# Minibinder replacements against a molybdopterin synthase sulfur carrier subunit

Target, the molybdopterin synthase sulfur carrier subunit from Acidobacteriota: MHIDVLYFGVLKELFQTSQTQVELPGGANVGELVNLLQKTTSNQTSPWRSLAVAVNREYAGMDTMLQDGDEVALLPPVSGGSPCA

Starting binder: SAASEAVRRAARAGGEAARRWAEDQAIEFRFLRRMFELGRRRRIEVQHAREMYEVYREHREEILRILRRYMSRRDFREYLEFMEFLRRRFEQ

A model of the two together, with the target as the first chain:
Amino acid sequence: MHIDVLYFGVLKELFQTSQTQVELPGGANVGELVNLLQKTTSNQTSPWRSLAVAVNREYAGMDTMLQDGDEVALLPPVSGGSPCA
Amino acid sequence: SAASEAVRRAARAGGEAARRWAEDQAIEFRFLRRMFELGRRRRIEVQHAREMYEVYREHREEILRILRRYMSRRDFREYLEFMEFLRRRFEQ
């Protein structure tokens, strides 16, 4: 199945784009998608640890099942947590 | 910030880099706007929207120049409407 993945924040820099299409086995869930993507980024853990996810613009968790054509938005913590008020 | 640097890089490089940046902005603002319309505003969605608005404020002239050139007329109008919505939300 094919999933449209939207990247926010630092993930845009890691993948050098805001959107890709990812192929997964049928019956895969969000957690399996995230594991696949994390492996392609040299196993950095920071942006993936506190990731917020939306599937088709609805709140989703790692156990959420995916279907062909789903949109998955990945929103990591905003790295602008710098001291800039 | 990383987002501010991305705008400056796009503005300096121009051409295809600026076009790609504008396309990314269109994807992002549409998603955030839609989530706000649906009432789906977890703390993280609000933080990403705030960052987008702050970068817009800091780099207004550069952003408008890029987006006016590379966004469709409709997308550009909707982007500006969303920035005004965020202004009202974040600048009491």

All structures and effects on binding described here came from computational prediction, not from laboratory tests.

## D24Q and E45V

Binder D24, in helix 2, rested against target S18, and E45, in helix 3, grazed target Y59 and L75. The mutant was predicted to bind much more tightly than the starting binder and became the parent sequence. Q24 kept the S18 contact, while V45 settled against Y59. A small nonpolar side chain probably suited that aromatic ring better than a carboxylate did.

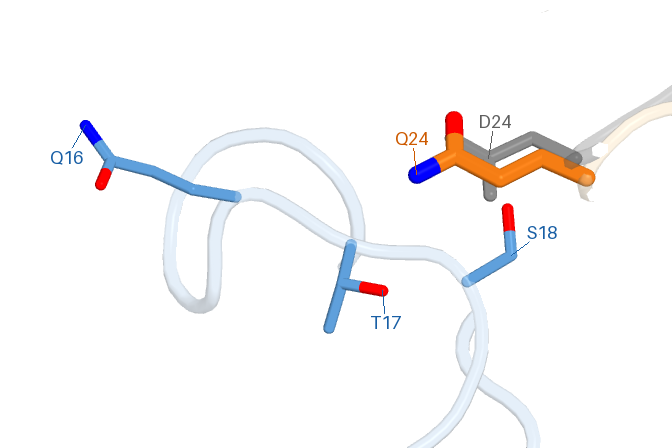
D24Q beside target Q16, T17 and S18, with the old side chain gray, the new one orange and target residues blue. These views use one predicted model apiece and draw its polar contacts as dashes; the text counts only contacts that most of the models share.

## L38N and V45A

Binder L38, in helix 2, brushed target R57, and V45 lay against target Y59. The binder bearing both replacements engaged the target far less tightly in the model than the parent sequence did. N38 made no lasting contact, A45 hardly reached Y59, and the binder's loop residue R40 lost its hydrogen bond to the target R57 backbone. Less nonpolar bulk on either side of the loop may have loosened it.

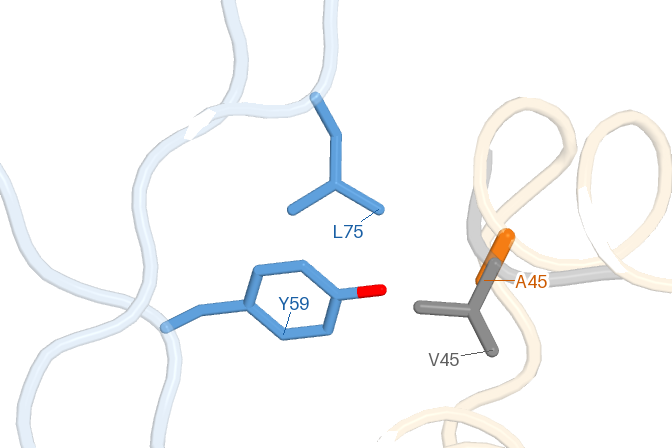
V45A with target Y59 and L75.

## R42P and I44R

Binder R42, in the loop, touched target Y59 and made a backbone hydrogen bond to it. I44, in helix 3, sat on target A52 and L75. Once both were replaced, the predicted interaction was undermined. R44 gained hydrogen bonds to the target backbone at S50 and L75, but binder positions 40 and 42 lost their backbone bonds to Y59. Proline's missing amide hydrogen, or a charge on a nonpolar patch, could have been responsible.

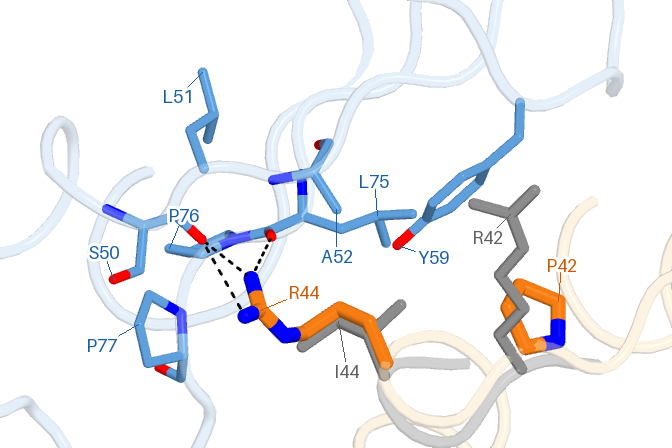
I44R and R42P with target S50, A52, Y59 and L75 among the residues drawn.

## A2V, F31A and V45F

Binder A2, in helix 1, grazed target E13, and V45 touched target Y59. F31, in helix 2, contacted target L6, F8, A54, R57, A73 and L75. As a result of the replacements, predicted affinity fell sharply, and the binder could not be placed reliably. Losing the ring from such a broad, mostly hydrophobic site was the likeliest cause, though F45 may also have crowded Y59.

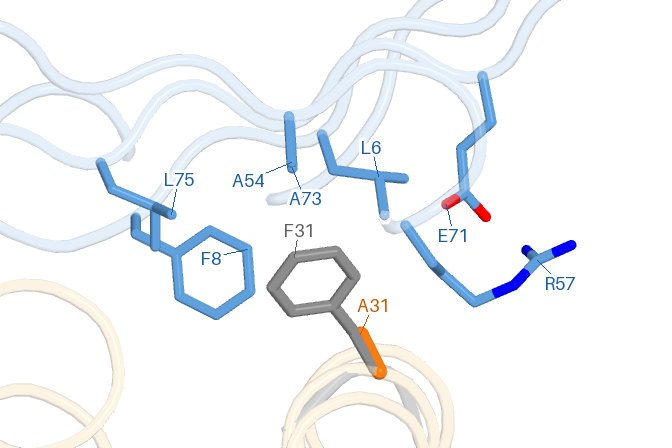
F31A, overlaid on the earlier design's pose, with target L6, F8, A54, R57, A73 and L75.

## E28G, L32R and L38V

In helix 2, binder E28 lay against target F8, formed a salt bridge with K12 and hydrogen-bonded to S18. L32 also touched target F8, and L38 brushed R57. The replacements made for a much worse predicted binder, with no dependable binding mode. Glycine could supply neither polar bond, and arginine would have put a charge beside F8.

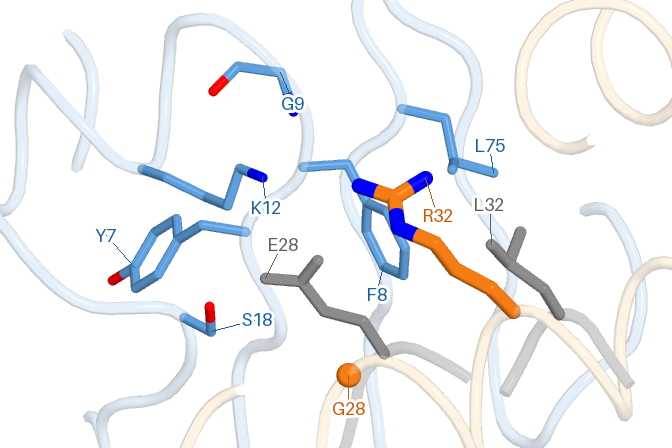
E28G and L32R, overlaid on the earlier design's pose, near target F8, K12 and S18.

## E28K, L32I and V45A

Binder E28 bonded to target K12 and S18, L32 touched target F8, and V45 touched Y59. The computed effect on binding was strongly unfavorable. The binder moved on the target: K28 kept only the F8 contact, binder F31 left target L6 and F8, and I32 and A45 contributed little. Repulsion between K28 and target K12 plausibly encouraged the move.

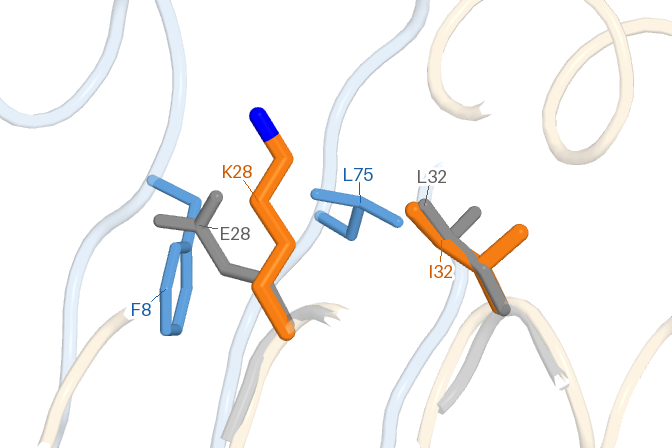
E28K and L32I near target F8 and L75, with the old binder overlaid on the new pose.

## F31R, M35D and R41S

Binder F31 occupied the hydrophobic site, M35 in helix 2 touched target R57 and Y59, and R41 in the loop skimmed Y59. This mutant was expected to bind far less tightly than the parent sequence, and its placement was uncertain. Two charged groups in place of nonpolar ones were probably costly to bury.

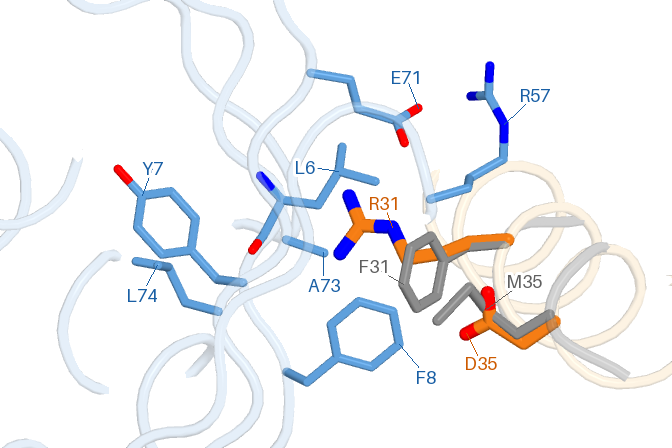
F31R and M35D, overlaid on the earlier design's pose, near target L6, F8, R57 and A73.

## Q24N and H48I

Binder Q24 touched target S18. H48, in helix 3, contacted target F8, L75, P76 and V78 and hydrogen-bonded to the P76 backbone. The binder bearing these replacements engaged the target about as tightly in the model as the parent sequence, which was retained. N24 still touched S18, and I48 kept only F8 and L75. Nonpolar contact apparently made up for the lost hydrogen bond.

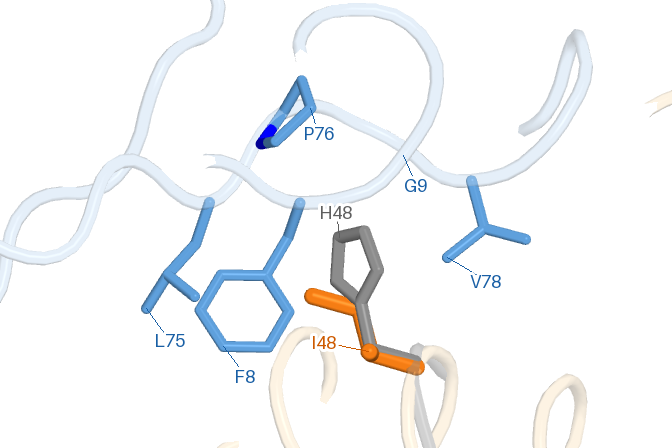
H48I with target F8, L75, P76 and V78.

## I27L and E51T

Binder I27, in helix 2, touched target L6 and Q19, while E51, in helix 3, grazed target V78. Once both were replaced, the predicted interaction was roughly preserved, and the parent sequence stayed. L27 kept only Q19, and T51 remained marginal, suggesting some tolerance at both positions.

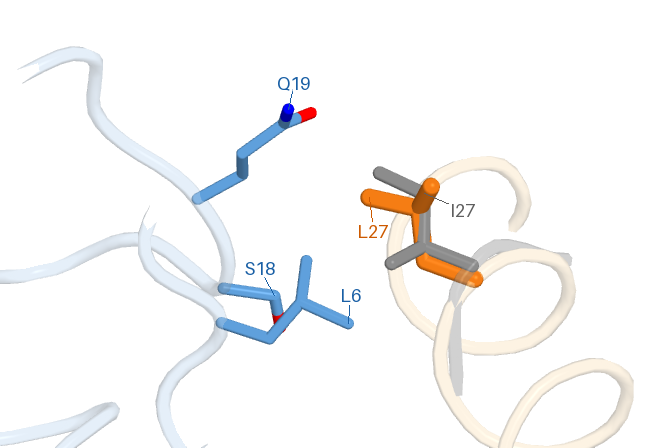
I27L with target L6, S18 and Q19.

## Q24T and R40I

Binder Q24 touched target S18. R40 hydrogen-bonded to the target R57 backbone, lay along E58 and made a backbone bond to Y59. As a result of the replacements, predicted affinity dropped steeply. T24 gained a hydrogen bond to S18, but I40 scarcely reached the target, and binder R42 also lost its bond to Y59. Short, branched isoleucine seemed unable to anchor the loop.

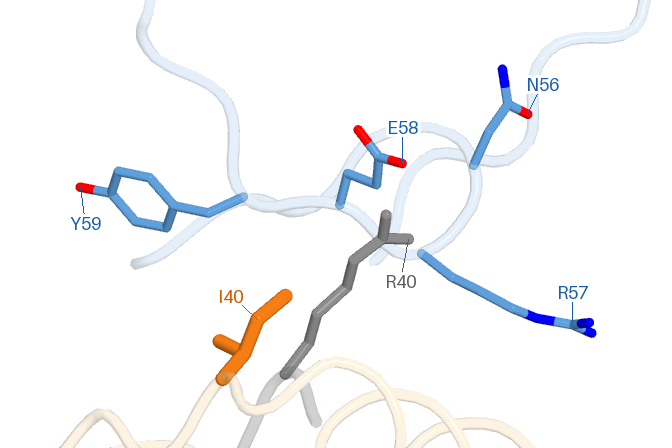
R40I with target N56, R57, E58 and Y59.

## A2Y and Q24D

Binder A2 grazed target E13, and Q24 touched target S18. These replacements made for a better predicted binder, which became the parent sequence. Y2 lay against E13, probably adding contact through its greater reach, and D24 still touched S18. The return to aspartate hinted that the first mutant's gain had come from E45V.

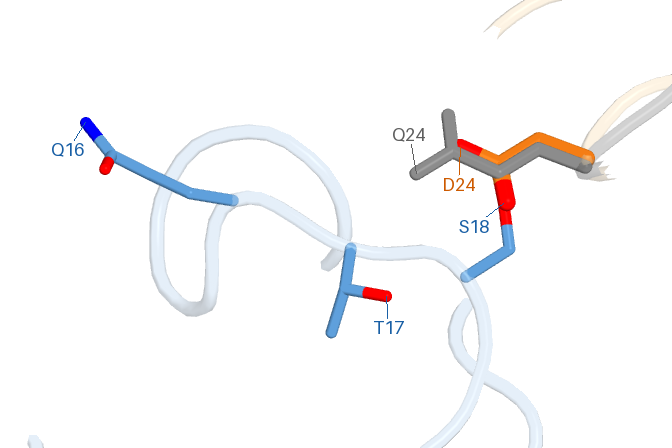
Q24D with target Q16, T17 and S18.

## R40Q and H48E

Binder R40 spanned target R57, E58 and Y59, while H48 touched target F8, L75, P76 and V78. The computed effect was strongly unfavorable. Q40 held only Y59. E48 stayed on F8 but left L75, P76 and V78, bonding instead to target K12 and the G9 backbone. The new polar bonds apparently could not offset the contacts lost at both sites.

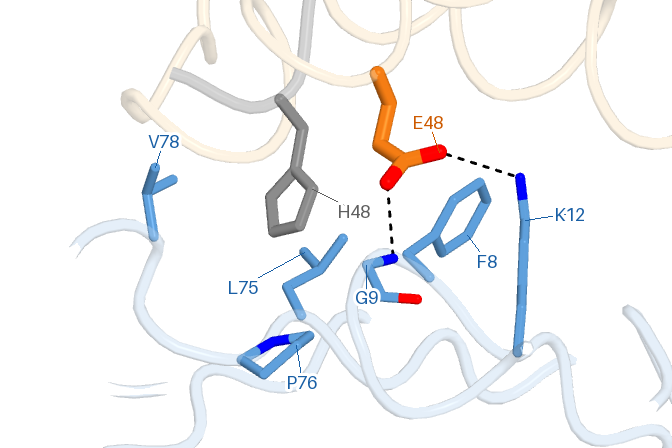
H48E with target F8, G9, K12, L75, P76 and V78.

## R41Y and V45A

Binder R41 skimmed target Y59, and V45 sat firmly against it. The mutant was predicted to bind much less tightly than the parent sequence. Both new residues met Y59 only lightly. All three mutants containing V45A fared far worse, which implicated the smaller side chain, although it was never tried alone.

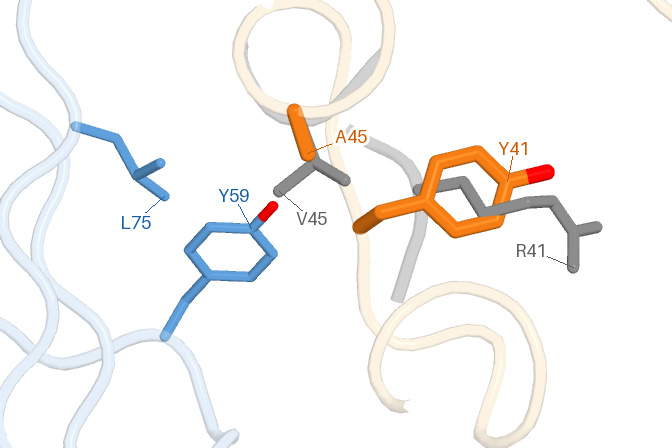
V45A and R41Y with target Y59 and L75.

## F31R and M35V

Binder F31 filled the hydrophobic site, and M35 reached target R57 and Y59. The binder bearing these replacements was modelled as engaging the target far less tightly, with no convincing placement. Position 35 stayed nonpolar this time, which pointed toward R31, a cation facing hydrophobic residues and target R57.

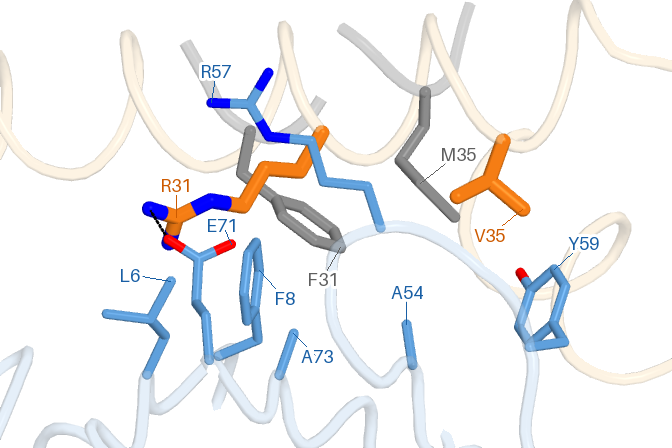
F31R and M35V near target L6, F8, A54, R57, Y59 and A73.

## I27H and L32D

Binder I27 touched target L6 and Q19, and L32 touched target F8. Once both were replaced, the predicted interaction was severely undermined, and no reliable complex emerged. Polar side chains likely matched L6 and F8 poorly.

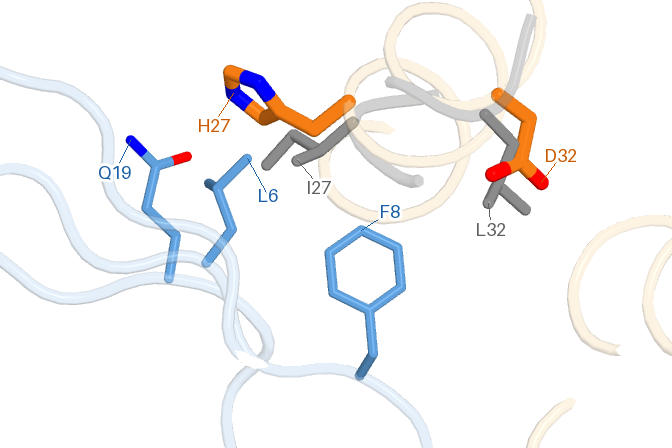
I27H and L32D with target L6, F8 and Q19.

## R40L and R42M

Binder R40 and R42 both made backbone hydrogen bonds to target Y59, and R40 also bonded to the target R57 backbone. As a result of the replacements, predicted affinity decreased greatly, and the binding mode became uncertain. Leucine lacked arginine's reach and side-chain hydrogen-bond donors, a plausible explanation.

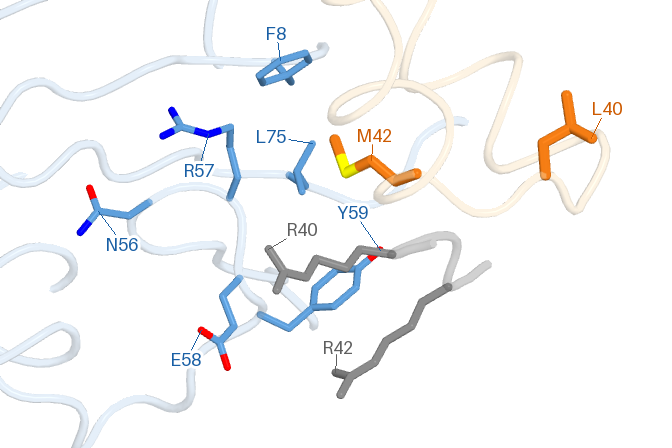
R40L and R42M, overlaid on the earlier design's pose, near target R57, E58 and Y59.

## R9V and L32V

Binder R9, in helix 1, brushed target E13, and L32 touched target F8. The pair made for a worse predicted binder. V9 had no persistent contact, and V32 only grazed F8, presumably because valine was too short.

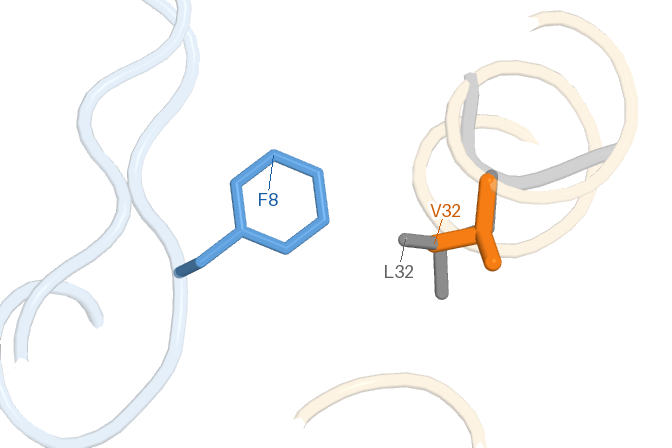
L32V with target F8.

## R9H, D24G and R34K

Binder R9 brushed target E13, and D24 touched target S18. R34, in helix 2, lay against target R57, bringing like charges together. The computed effect was favorable, and this mutant became the parent sequence. H9 made no regular contact, and G24 hardly met S18. K34 still touched R57 without the close approach of charges, so reduced repulsion may have helped, though no replacement was isolated.

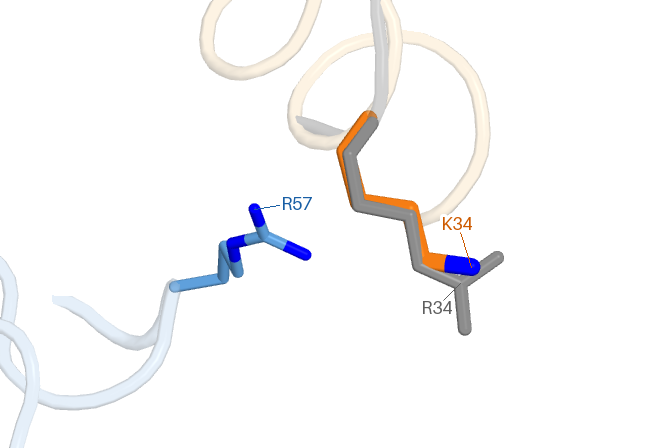
R34K with target R57.

## Y2S and H48Q

Binder Y2 lay against target E13, and H48 touched target F8, L75, P76 and V78. The mutant was expected to bind less tightly than the parent sequence. S2 hydrogen-bonded to E13, and Q48 kept the P76 backbone bond but lost its packing against L75 and P76. Since I48 had kept L75 and been tolerated, that contact may have mattered more than the bond, though losing the Y2 ring could also have contributed.

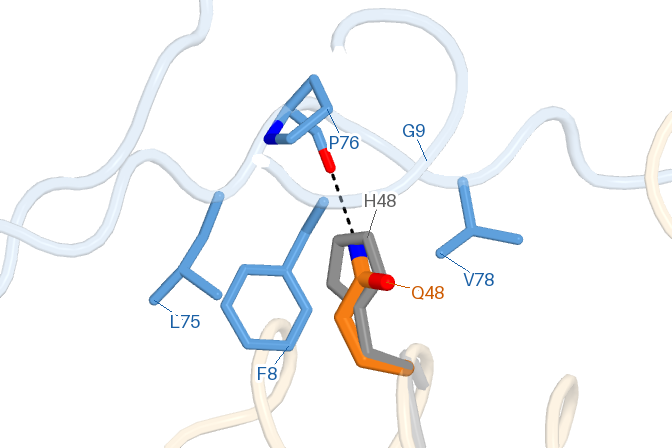
H48Q with target F8, L75, P76 and V78.

## Final design

The best design carried A2Y, R9H, D24G, R34K and E45V. It had a confidently modelled interface and was predicted to bind far better than the starting binder.

Final sequence: SYASEAVRHAARAGGEAARRWAEGQAIEFRFLRKMFELGRRRRIVVQHAREMYEVYREHREEILRILRRYMSRRDFREYLEFMEFLRRRFEQ

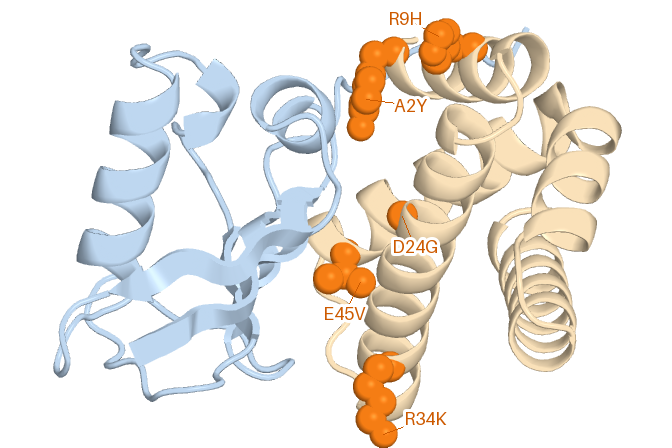
The final complex, with the target pale blue, the binder pale orange and side chains that differ from the start as orange spheres.

## What the predictions favored

Because replacements always came in groups, these preferences were inferred. The predictions favored a hydrophobic center: binder F31 in the site around target L6, F8, A73 and L75, supported by leucine at 32, isoleucine or leucine at 27, methionine at 35 and isoleucine at 44. Binder position 48 did best with histidine or isoleucine, each covering target F8 and L75.

Around that center, they favored binder E28 paired with target K12 and S18, R40 bonded to the target R57 backbone, and backbone bonds from the loop to target Y59. Valine at 45 against Y59, tyrosine at 2 against target E13 and lysine at 34 beside R57 accompanied the gains, while position 24 was permissive.

The predictions disfavored shrinking or charging binder positions 31 and 32, removing the acid at 28, replacing R40, putting alanine at 45, and trading nonpolar contact for additional polar bonds.